Mutating an antibody Fv against a Bacillaceae alkyl hydroperoxide reductase family protein

The target was the Bacillaceae protein annotated as alkyl hydroperoxide reductase/thiol specific antioxidant/Mal allergen.

Target sequence, possibly a single domain: MELRDKQHFELSTISGDETFRLLDFKGTPLVLTFWVSWCPDCERDLKIKHELAQKIPGDELQFVMIHVTGRDTSTEAGKAFMQEKGYSFLSLSDRGTQIYDAWHCMTAPTTFIMDSNLTVLGRLNDKSSFEELMTAIGKAIQ

Starting Fv, numbered sequentially along each chain: VH: QVQLVQSGAEVKKPGASVKVSCKAFGYTFTSYTIHWVRQAPGQGLEWVGWIHPKSGKTNYAQKFQGRVTMTRDTSISTAYMELSRLRSDDTAVYYCARDLNLYFYLDIWGQGTMVTVSS VL: DIQMTQSPSSVSASVGDRVTIACRASESVYSMLNWYQQRPGKAPQLLIYAAKILVSGVPSRFSGSGSGTDFTLTINSLQPEDFATYYCQQSFGIQETFGGGTKLEIK

Predicted structure:
Amino acid sequence: MELRDKQHFELSTISGDETFRLLDFKGTPLVLTFWVSWCPDCERDLKIKHELAQKIPGDELQFVMIHVTGRDTSTEAGKAFMQEKGYSFLSLSDRGTQIYDAWHCMTAPTTFIMDSNLTVLGRLNDKSSFEELMTAIGKAIQ
Amino acid sequence: QVQLVQSGAEVKKPGASVKVSCKAFGYTFTSYTIHWVRQAPGQGLEWVGWIHPKSGKTNYAQKFQGRVTMTRDTSISTAYMELSRLRSDDTAVYYCARDLNLYFYLDIWGQGTMVTVSS
Amino acid sequence: DIQMTQSPSSVSASVGDRVTIACRASESVYSMLNWYQQRPGKAPQLLIYAAKILVSGVPSRFSGSGSGTDFTLTINSLQPEDFATYYCQQSFGIQETFGGGTKLEIK
Repeated sequence: MELRDKQHFELSTISGDETFRLLDFKGTPLVLTFWVSWCPDCERDLKIKHELAQKIPGDELQFVMIHVTGRDTSTEAGKAFMQEKGYSFLSLSDRGTQIYDAWHCMTAPTTFIMDSNLTVLGRLNDKSSFEELMTAIGKAIQ
Repeated sequence: QVQLVQSGAEVKKPGASVKVSCKAFGYTFTSYTIHWVRQAPGQGLEWVGWIHPKSGKTNYAQKFQGRVTMTRDTSISTAYMELSRLRSDDTAVYYCARDLNLYFYLDIWGQGTMVTVSS
Repeated sequence: DIQMTQSPSSVSASVGDRVTIACRASESVYSMLNWYQQRPGKAPQLLIYAAKILVSGVPSRFSGSGSGTDFTLTINSLQPEDFATYYCQQSFGIQETFGGGTKLEIK
């Protein structure tokens, strides 16, 4: 599935010290996750992805988190969550809901699985199963 | 034929180190993760850790942190596990096994290497 | 670490019996649960991965079920070659763990 212009982004990390464009991730399959800190489904989802990220080499699959600041309690909530959990994901801050809306997310978490050319192979929502996630990842790393 | 062939049995004194080798045949060595699993006499299986041969990245069981080192030589398709400061309760058969990514299941096992630690 | 509790620790059964072995995780491992068979003096062999997927060449009398924390290996119509020790292994956690094993003995 070809990406629309509005889906491209240039976002700062949750620490504010770096900026990343979507196209910077080309070359390695990508799991892109839109999330908020107060959501129990996001907490469970990020734990699963943390375990997978620790076991799968980053040159085979990369995980990038987009903190949806416009749907969270504060712009600092994502950073606080990552620090509390000890997670080392590459985590970017949305501009409110700008990128969340551009990707037509309806729930949190919302996950997009892409191949190395950034072609979207799968989209998962808050009701998607572990098996659906693993199937989509398997397609992307082929 | 796909197989993993391990080095021979070792007898060591407490405080010494042992290095066990695991040579891969019949497949692309760098495409699969190598795990190390040990089994003390009459006991169950205990995971020691894994190494990604392509990157050299390792992950060790907490119990072995600071005493185990896993390495590989991709030019000879061989993985190594070195265990230092040996104790008598390190006496075990040490297996290498490969996994096919994602679910981390161990589809091919080496024959095992007996390591005996005695004074 | 995720603890794996395997039961029973041993079982005596006759050829033709149906045997069920249980494996319980201290927290969810989703479907990342594998089963191994180890015959005396041999390395373990993979039987089942992802809780329920049978490895090619493993007889259909073996089956796996469960997800989350509770898993079962079932052997229908036990055969003489099935007398061995069986291990579950969770591979979800960064710290991977095996169950304690179940020794299946002939009655």

All structures and changes in binding described here were computed, not measured.

The first variant changed heavy-chain Tyr103 to Arg and light-chain Phe92 to Ile. The tyrosine had only grazed target Met134, while the phenylalanine lay against target Ile48 and Glu51. Compared with its parent, the starting design, the variant was predicted to be a far weaker binder. It could not be placed reliably on the target, so there were no new contacts to interpret. Losing aromatic surface may have mattered, but neither mutation could be blamed alone. Both were dropped.

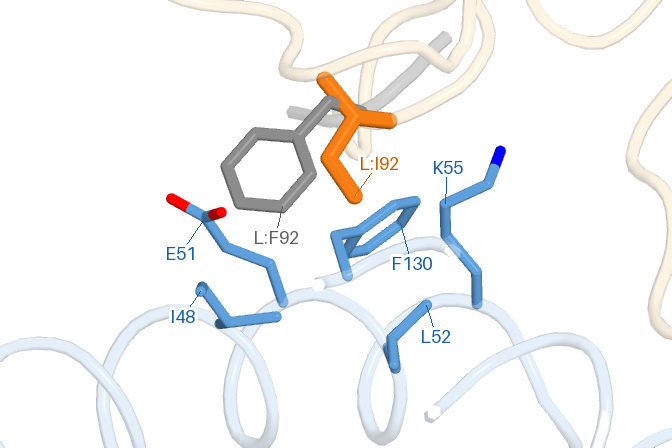
Light-chain Phe92 to Ile, with the old side chain gray, the new one orange, and target Ile48, Glu51, Leu52, Lys55 and Phe130 blue. The close-ups each come from a single predicted structure, whose polar contacts are dashed; the description keeps to bonds found in a majority of the models.

Next came heavy-chain Asn101 to Gly with light-chain Ile94 to Leu. The asparagine had hydrogen-bonded to target Glu60; the isoleucine had touched target Glu51 and Gln54 and made a backbone hydrogen bond to that glutamate. Predicted affinity improved, and this variant became the parent. The glycine had no lasting target contact, while the leucine kept the backbone bond and the packing against target Gln54. These contacts did not explain the gain, though glycine's flexibility or leucine's different branching might have let a loop settle more comfortably.

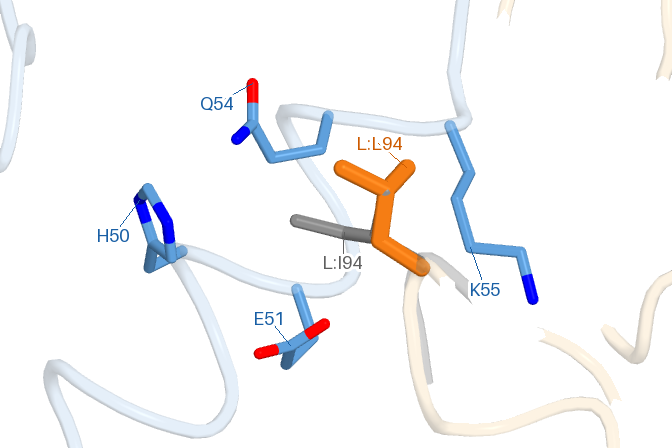
Light-chain Ile94 to Leu beside target His50, Glu51, Gln54 and Lys55.

Heavy-chain Tyr105 to Ala was then paired with light-chain Ser91 to Thr. The tyrosine had made no consistent contact with the target, and the serine had formed a backbone hydrogen bond to target Lys55. The prediction was for tighter binding than the parent's, and both mutations were carried forward. The alanine likewise made no lasting contact, and the threonine preserved the bond. Any benefit was probably indirect, perhaps through how the binder's loops fitted together, and could not be assigned to either mutation.

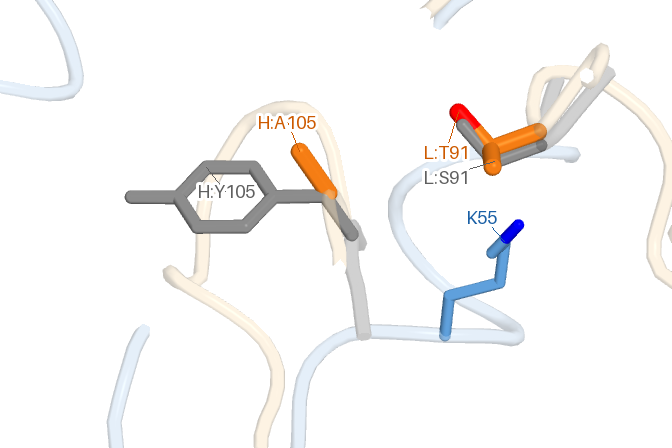
Light-chain Ser91 to Thr and heavy-chain Tyr105 to Ala, with target Lys55.

In the light chain, Ser31 to Leu was combined with Phe92 to Glu. The serine had hydrogen-bonded to target Glu131, and the phenylalanine had covered target Ile48 and Glu51. When the pair was modeled, the complex was strongly destabilized, so the parent was kept. The leucine rested on target Phe130 and Glu131 but could not replace the hydrogen bond. The new glutamate formed a salt bridge with target Lys47, while light-chain Glu27 lost its own, and it also sat close to target Glu51. Charge repulsion, lost ring packing or the missing hydrogen bond could have outweighed gains elsewhere, which included a salt bridge from light-chain Lys52 to target Glu131.

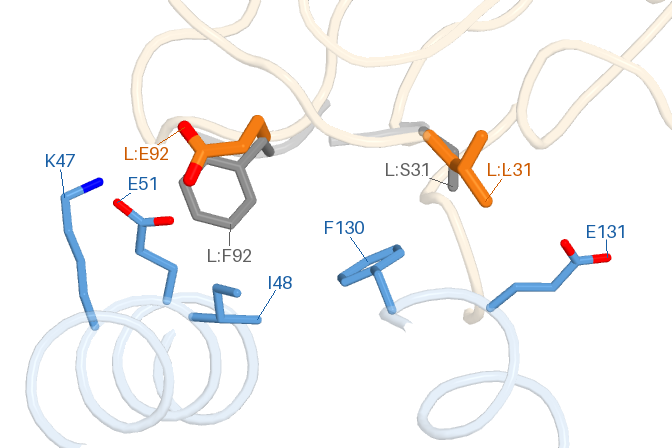
Light-chain Phe92 to Glu and Ser31 to Leu among target Lys47, Ile48, Glu51, Phe130 and Glu131.

Heavy-chain Tyr103 to Trp was tried alone. In the current parent, this tyrosine leaned on target Phe130 and Met134. The mutation was predicted to be neutral for binding and was not adopted. Tryptophan touched the same residues, and light-chain Met32 gained contact with target Met134. This hydrophobic patch seemed to accept a larger aromatic ring without rewarding it.

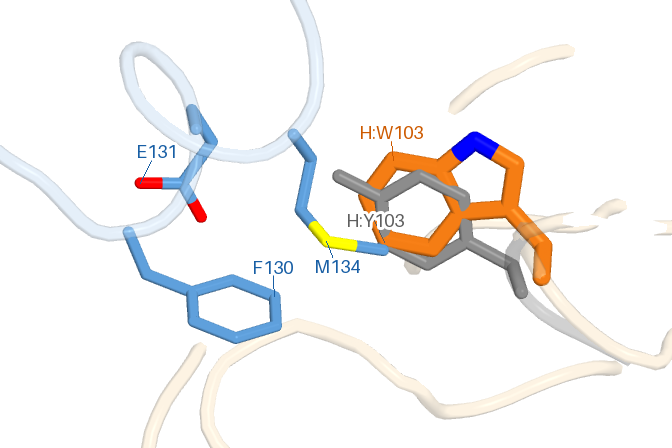
Heavy-chain Tyr103 to Trp next to target Phe130, Glu131 and Met134.

Heavy-chain Asp99 to Val altered a residue at the base of CDR-H3 that had no persistent contact with the target. The variant was predicted to bind more strongly than the parent and replaced it. Valine did not engage the target either, and heavy-chain Leu102 lost its contact with target Met134, so the interface offered no direct explanation. One possibility was that a nonpolar side chain supported the loop better than a charged one, since a carboxylate is costly to shield from water.

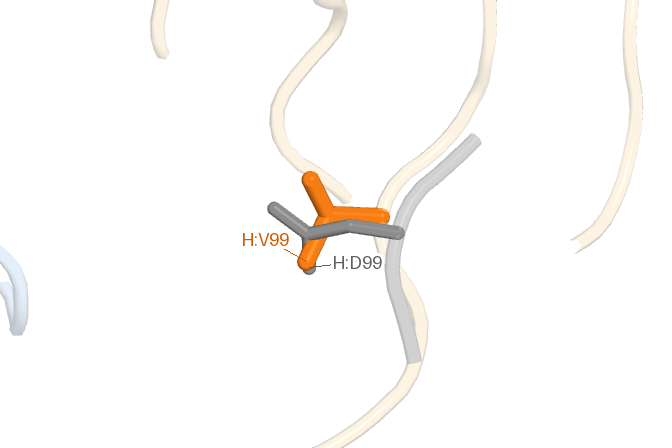
Heavy-chain Asp99 to Val, with no target residue near enough to be drawn.

In CDR-H2, heavy-chain Lys54 to Asn replaced a side chain that had formed a salt bridge with target Asp59. Computed affinity held about steady, and the parent stayed in place. The shorter, uncharged asparagine only brushed that aspartate. The salt bridge therefore seemed to contribute little, as often happens when water competes well for both charges.

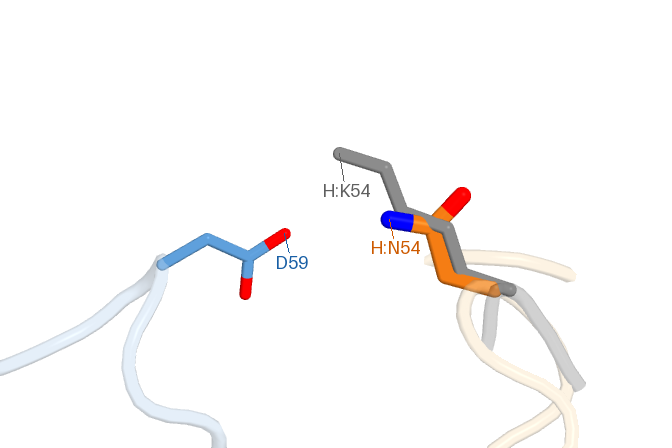
Heavy-chain Lys54 to Asn near target Asp59.

Light-chain Thr91 to Tyr and Phe92 to His changed neighbors in CDR-L3. The threonine had made a backbone hydrogen bond to target Lys55, and the phenylalanine had pressed against target Ile48 and Glu51. Binding was expected to be much looser than the parent's, and the variant was set aside. No dependable bound arrangement emerged. Tyrosine might have crowded a site suited to small residues, or the more polar histidine might have been a poor substitute for the phenyl ring; the effects could not be separated.

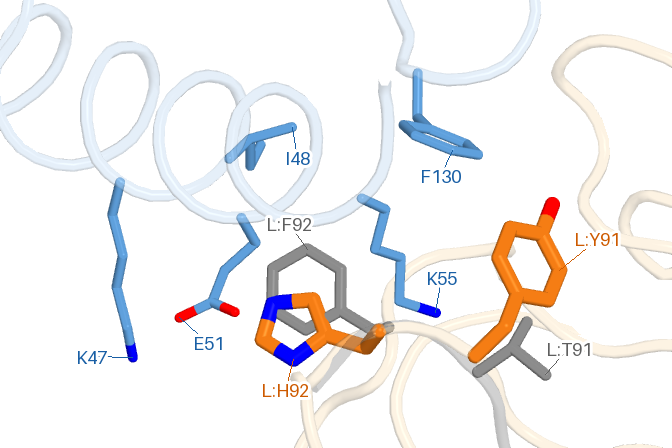
Light-chain Thr91 to Tyr and Phe92 to His, with target Lys47, Ile48, Glu51, Lys55 and Phe130.

Light-chain Met32 to Ile exchanged one hydrophobic residue for another in CDR-L1, where the methionine had reached both target Leu52 and Phe130. The modeled complex became much less stable, so methionine was retained. Isoleucine still touched target Phe130 but no longer met Leu52, and renewed contact between heavy-chain Leu102 and target Met134 did not compensate. The site probably needed methionine's long, flexible shape, which a shorter side chain branching near the backbone could not imitate.

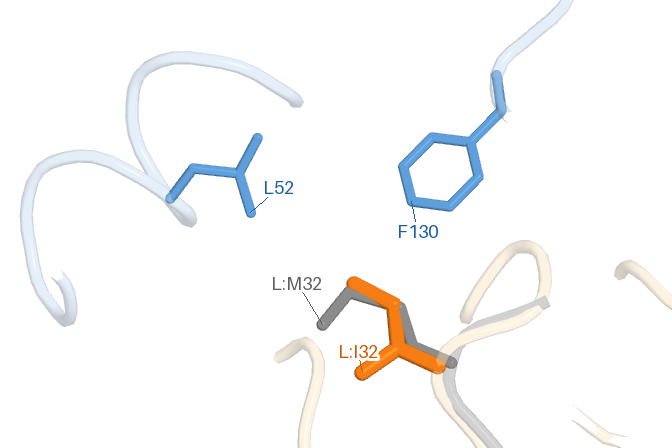
Light-chain Met32 to Ile beside target Leu52 and Phe130.

Heavy-chain Lys54 to Arg returned to the lysine that paired with target Asp59. In the prediction, this change made little difference to binding, and it was not carried forward. Arginine formed salt bridges with both target Asp59 and Glu60. Together with the asparagine variant, this suggested that neither adding nor removing charge pairs at this acidic loop mattered much.

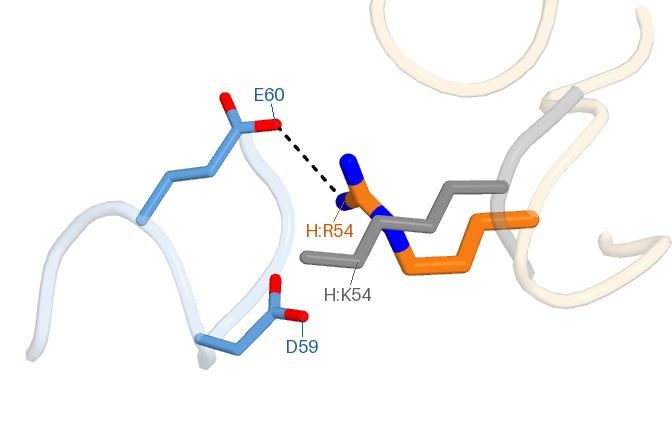
Heavy-chain Lys54 to Arg near target Asp59 and Glu60.

Heavy-chain Tyr103 to Phe came with light-chain Ser31 to Arg. The tyrosine had lain against target Phe130 and Met134, and the serine had hydrogen-bonded to target Glu131. The variant was computed to bind far more weakly than the parent and was discarded. Phenylalanine kept contact with target Met134 but lost Phe130, while arginine lay along target Glu131 and formed a salt bridge with it. The reduced ring packing or arginine's bulk may have been responsible. Both larger replacements for light-chain Ser31 had accompanied large predicted losses, although neither was tested alone.

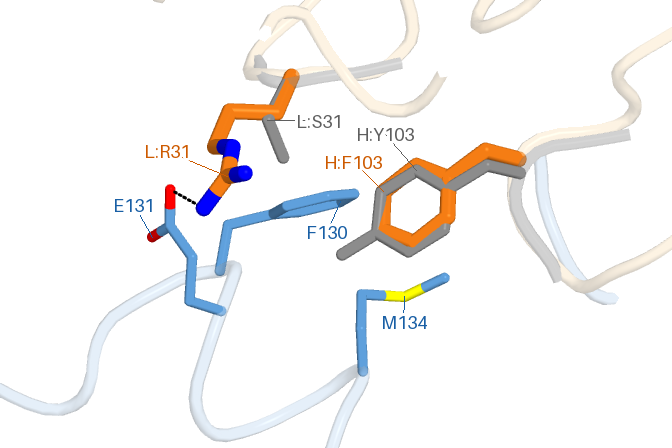
Heavy-chain Tyr103 to Phe and light-chain Ser31 to Arg, with target Phe130, Glu131 and Met134.

Light-chain Thr91 to Asp placed an acid at a position whose backbone bonded to target Lys55. Predicted affinity fell sharply, and threonine stayed. Aspartate kept the backbone bond but gained no salt bridge to the lysine. Meanwhile, light-chain Tyr30 traded target Phe130 for Arg44, and light-chain Ser31 lost its hydrogen bond to target Glu131. A poorly accommodated charge may have disturbed the neighboring loop, at a cost that new contacts, such as heavy-chain Phe104 against target Leu52, did not repay.

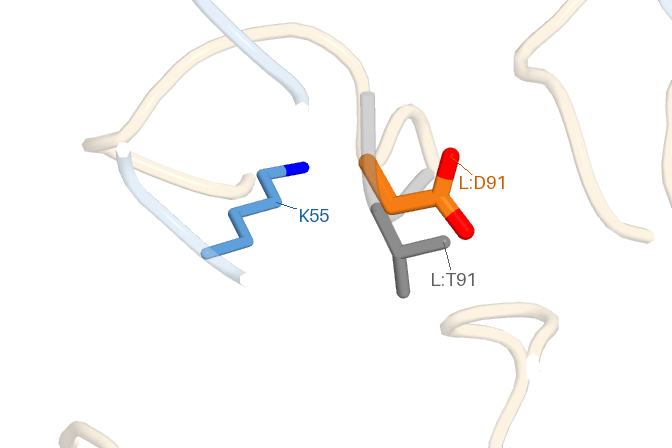
Light-chain Thr91 to Asp beside target Lys55.

Heavy-chain Leu102 to Glu was joined by light-chain Tyr30 to Phe. The leucine had touched target Ile137, and the tyrosine had rested on target Ile48 and Phe130. The calculation pointed to looser binding, and the parent was kept. Phenylalanine preserved the tyrosine's contacts, whereas glutamate left target Ile137 for Met134 and Gly138. An unpaired charge on a nonpolar helix face was a plausible cause, though loss of the tyrosine hydroxyl could not be excluded.

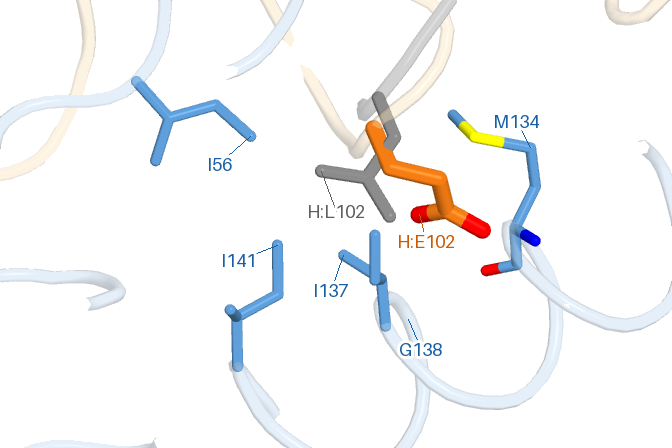
Heavy-chain Leu102 to Glu among target Ile56, Met134, Ile137, Gly138 and Ile141.

Heavy-chain Phe104 to Tyr and light-chain Glu96 to Trp both involved partners of target Lys55: the phenylalanine had packed against it, and the glutamate had paired with its charge. Modeling showed a greatly destabilized complex, and neither mutation was kept. Both new rings touched the lysine, and the tyrosine hydrogen-bonded to its backbone, but the salt bridge was gone. A backbone bond to the lysine also shifted from light-chain Gly93 to Phe92, and heavy-chain Lys54 lost its bridge to target Asp59. Enclosing target Lys55 without a countercharge was a likely cost, although the added hydroxyl may also have contributed.

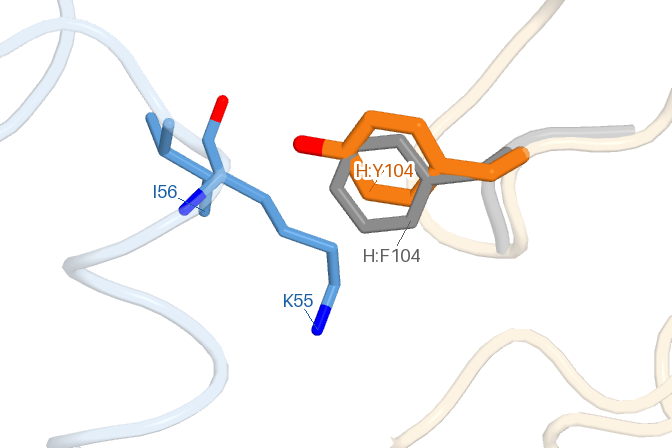
Heavy-chain Phe104 to Tyr next to target Lys55 and Ile56.

Another variant combined heavy-chain His52 to Arg with light-chain Leu94 to Val. The histidine had sat against target Pro57; the leucine had touched target Gln54 and made a backbone hydrogen bond to target Glu51. The pair was a predicted setback for binding, leaving the parent unchanged. Both new residues kept those contacts, and arginine added a hydrogen bond to the backbone of target Lys55. Heavy-chain Lys54 lost its salt bridge to target Asp59, but that bridge had earlier seemed dispensable, so the contacts did not clearly explain the decline.

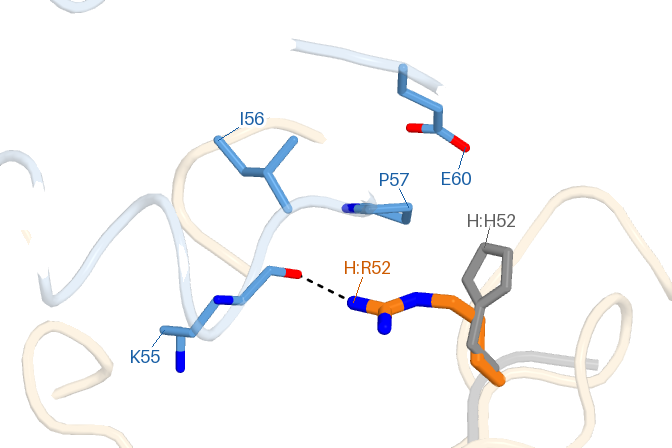
Heavy-chain His52 to Arg with target Lys55, Ile56, Pro57 and Glu60.

The best design overall carried heavy-chain Asp99 to Val, Asn101 to Gly and Tyr105 to Ala, together with light-chain Ser91 to Thr and Ile94 to Leu. It was predicted to bind far better than the starting Fv, and its interface was modeled with confidence.

Best design: VH: QVQLVQSGAEVKKPGASVKVSCKAFGYTFTSYTIHWVRQAPGQGLEWVGWIHPKSGKTNYAQKFQGRVTMTRDTSISTAYMELSRLRSDDTAVYYCARVLGLYFALDIWGQGTMVTVSS VL: DIQMTQSPSSVSASVGDRVTIACRASESVYSMLNWYQQRPGKAPQLLIYAAKILVSGVPSRFSGSGSGTDFTLTINSLQPEDFATYYCQQTFGLQETFGGGTKLEIK

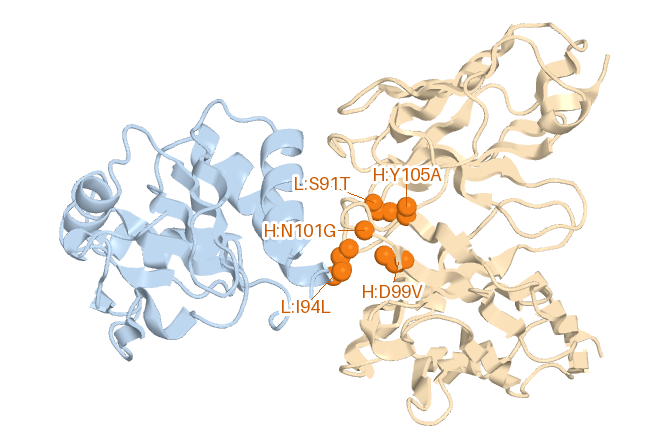
The whole final complex, with the target pale blue, the binder pale orange, and side chains that differ from the start as orange spheres.

The predictions favored a binder that surrounded target Lys55 and covered the hydrophobic helix surfaces beside it. Around the lysine, this meant aromatic rings at heavy-chain Trp50 and Phe104, a negative charge at light-chain Glu96, and backbone hydrogen bonds from light-chain Thr91 and Gly93, with position 91 small and uncharged. On the helices, it meant flexible light-chain Met32 reaching target Leu52 and Phe130, aromatic light-chain Tyr30 and Phe92 against target Ile48, Tyr or Trp at heavy-chain position 103 over target Phe130 and Met134, and nonpolar heavy-chain Leu102 against target Ile137. Small, polar light-chain Ser31, light-chain Leu94 and heavy-chain His52 completed the favored interface, while heavy-chain position 54 tolerated Lys, Asn or Arg. Many of these preferences rested on paired mutations or on contacts alone and were correspondingly tentative.

The predicted gains came from variants that preserved this core while changing CDR-H3 residues that ended up without steady target contact, sometimes alongside conservative CDR-L3 mutations. The predictions argued most directly against isoleucine at light-chain position 32 and aspartate at light-chain position 91. Less directly, they argued against replacing hydrophobic contacts with charges, removing the countercharge for target Lys55, or giving up close packing for an extra salt bridge.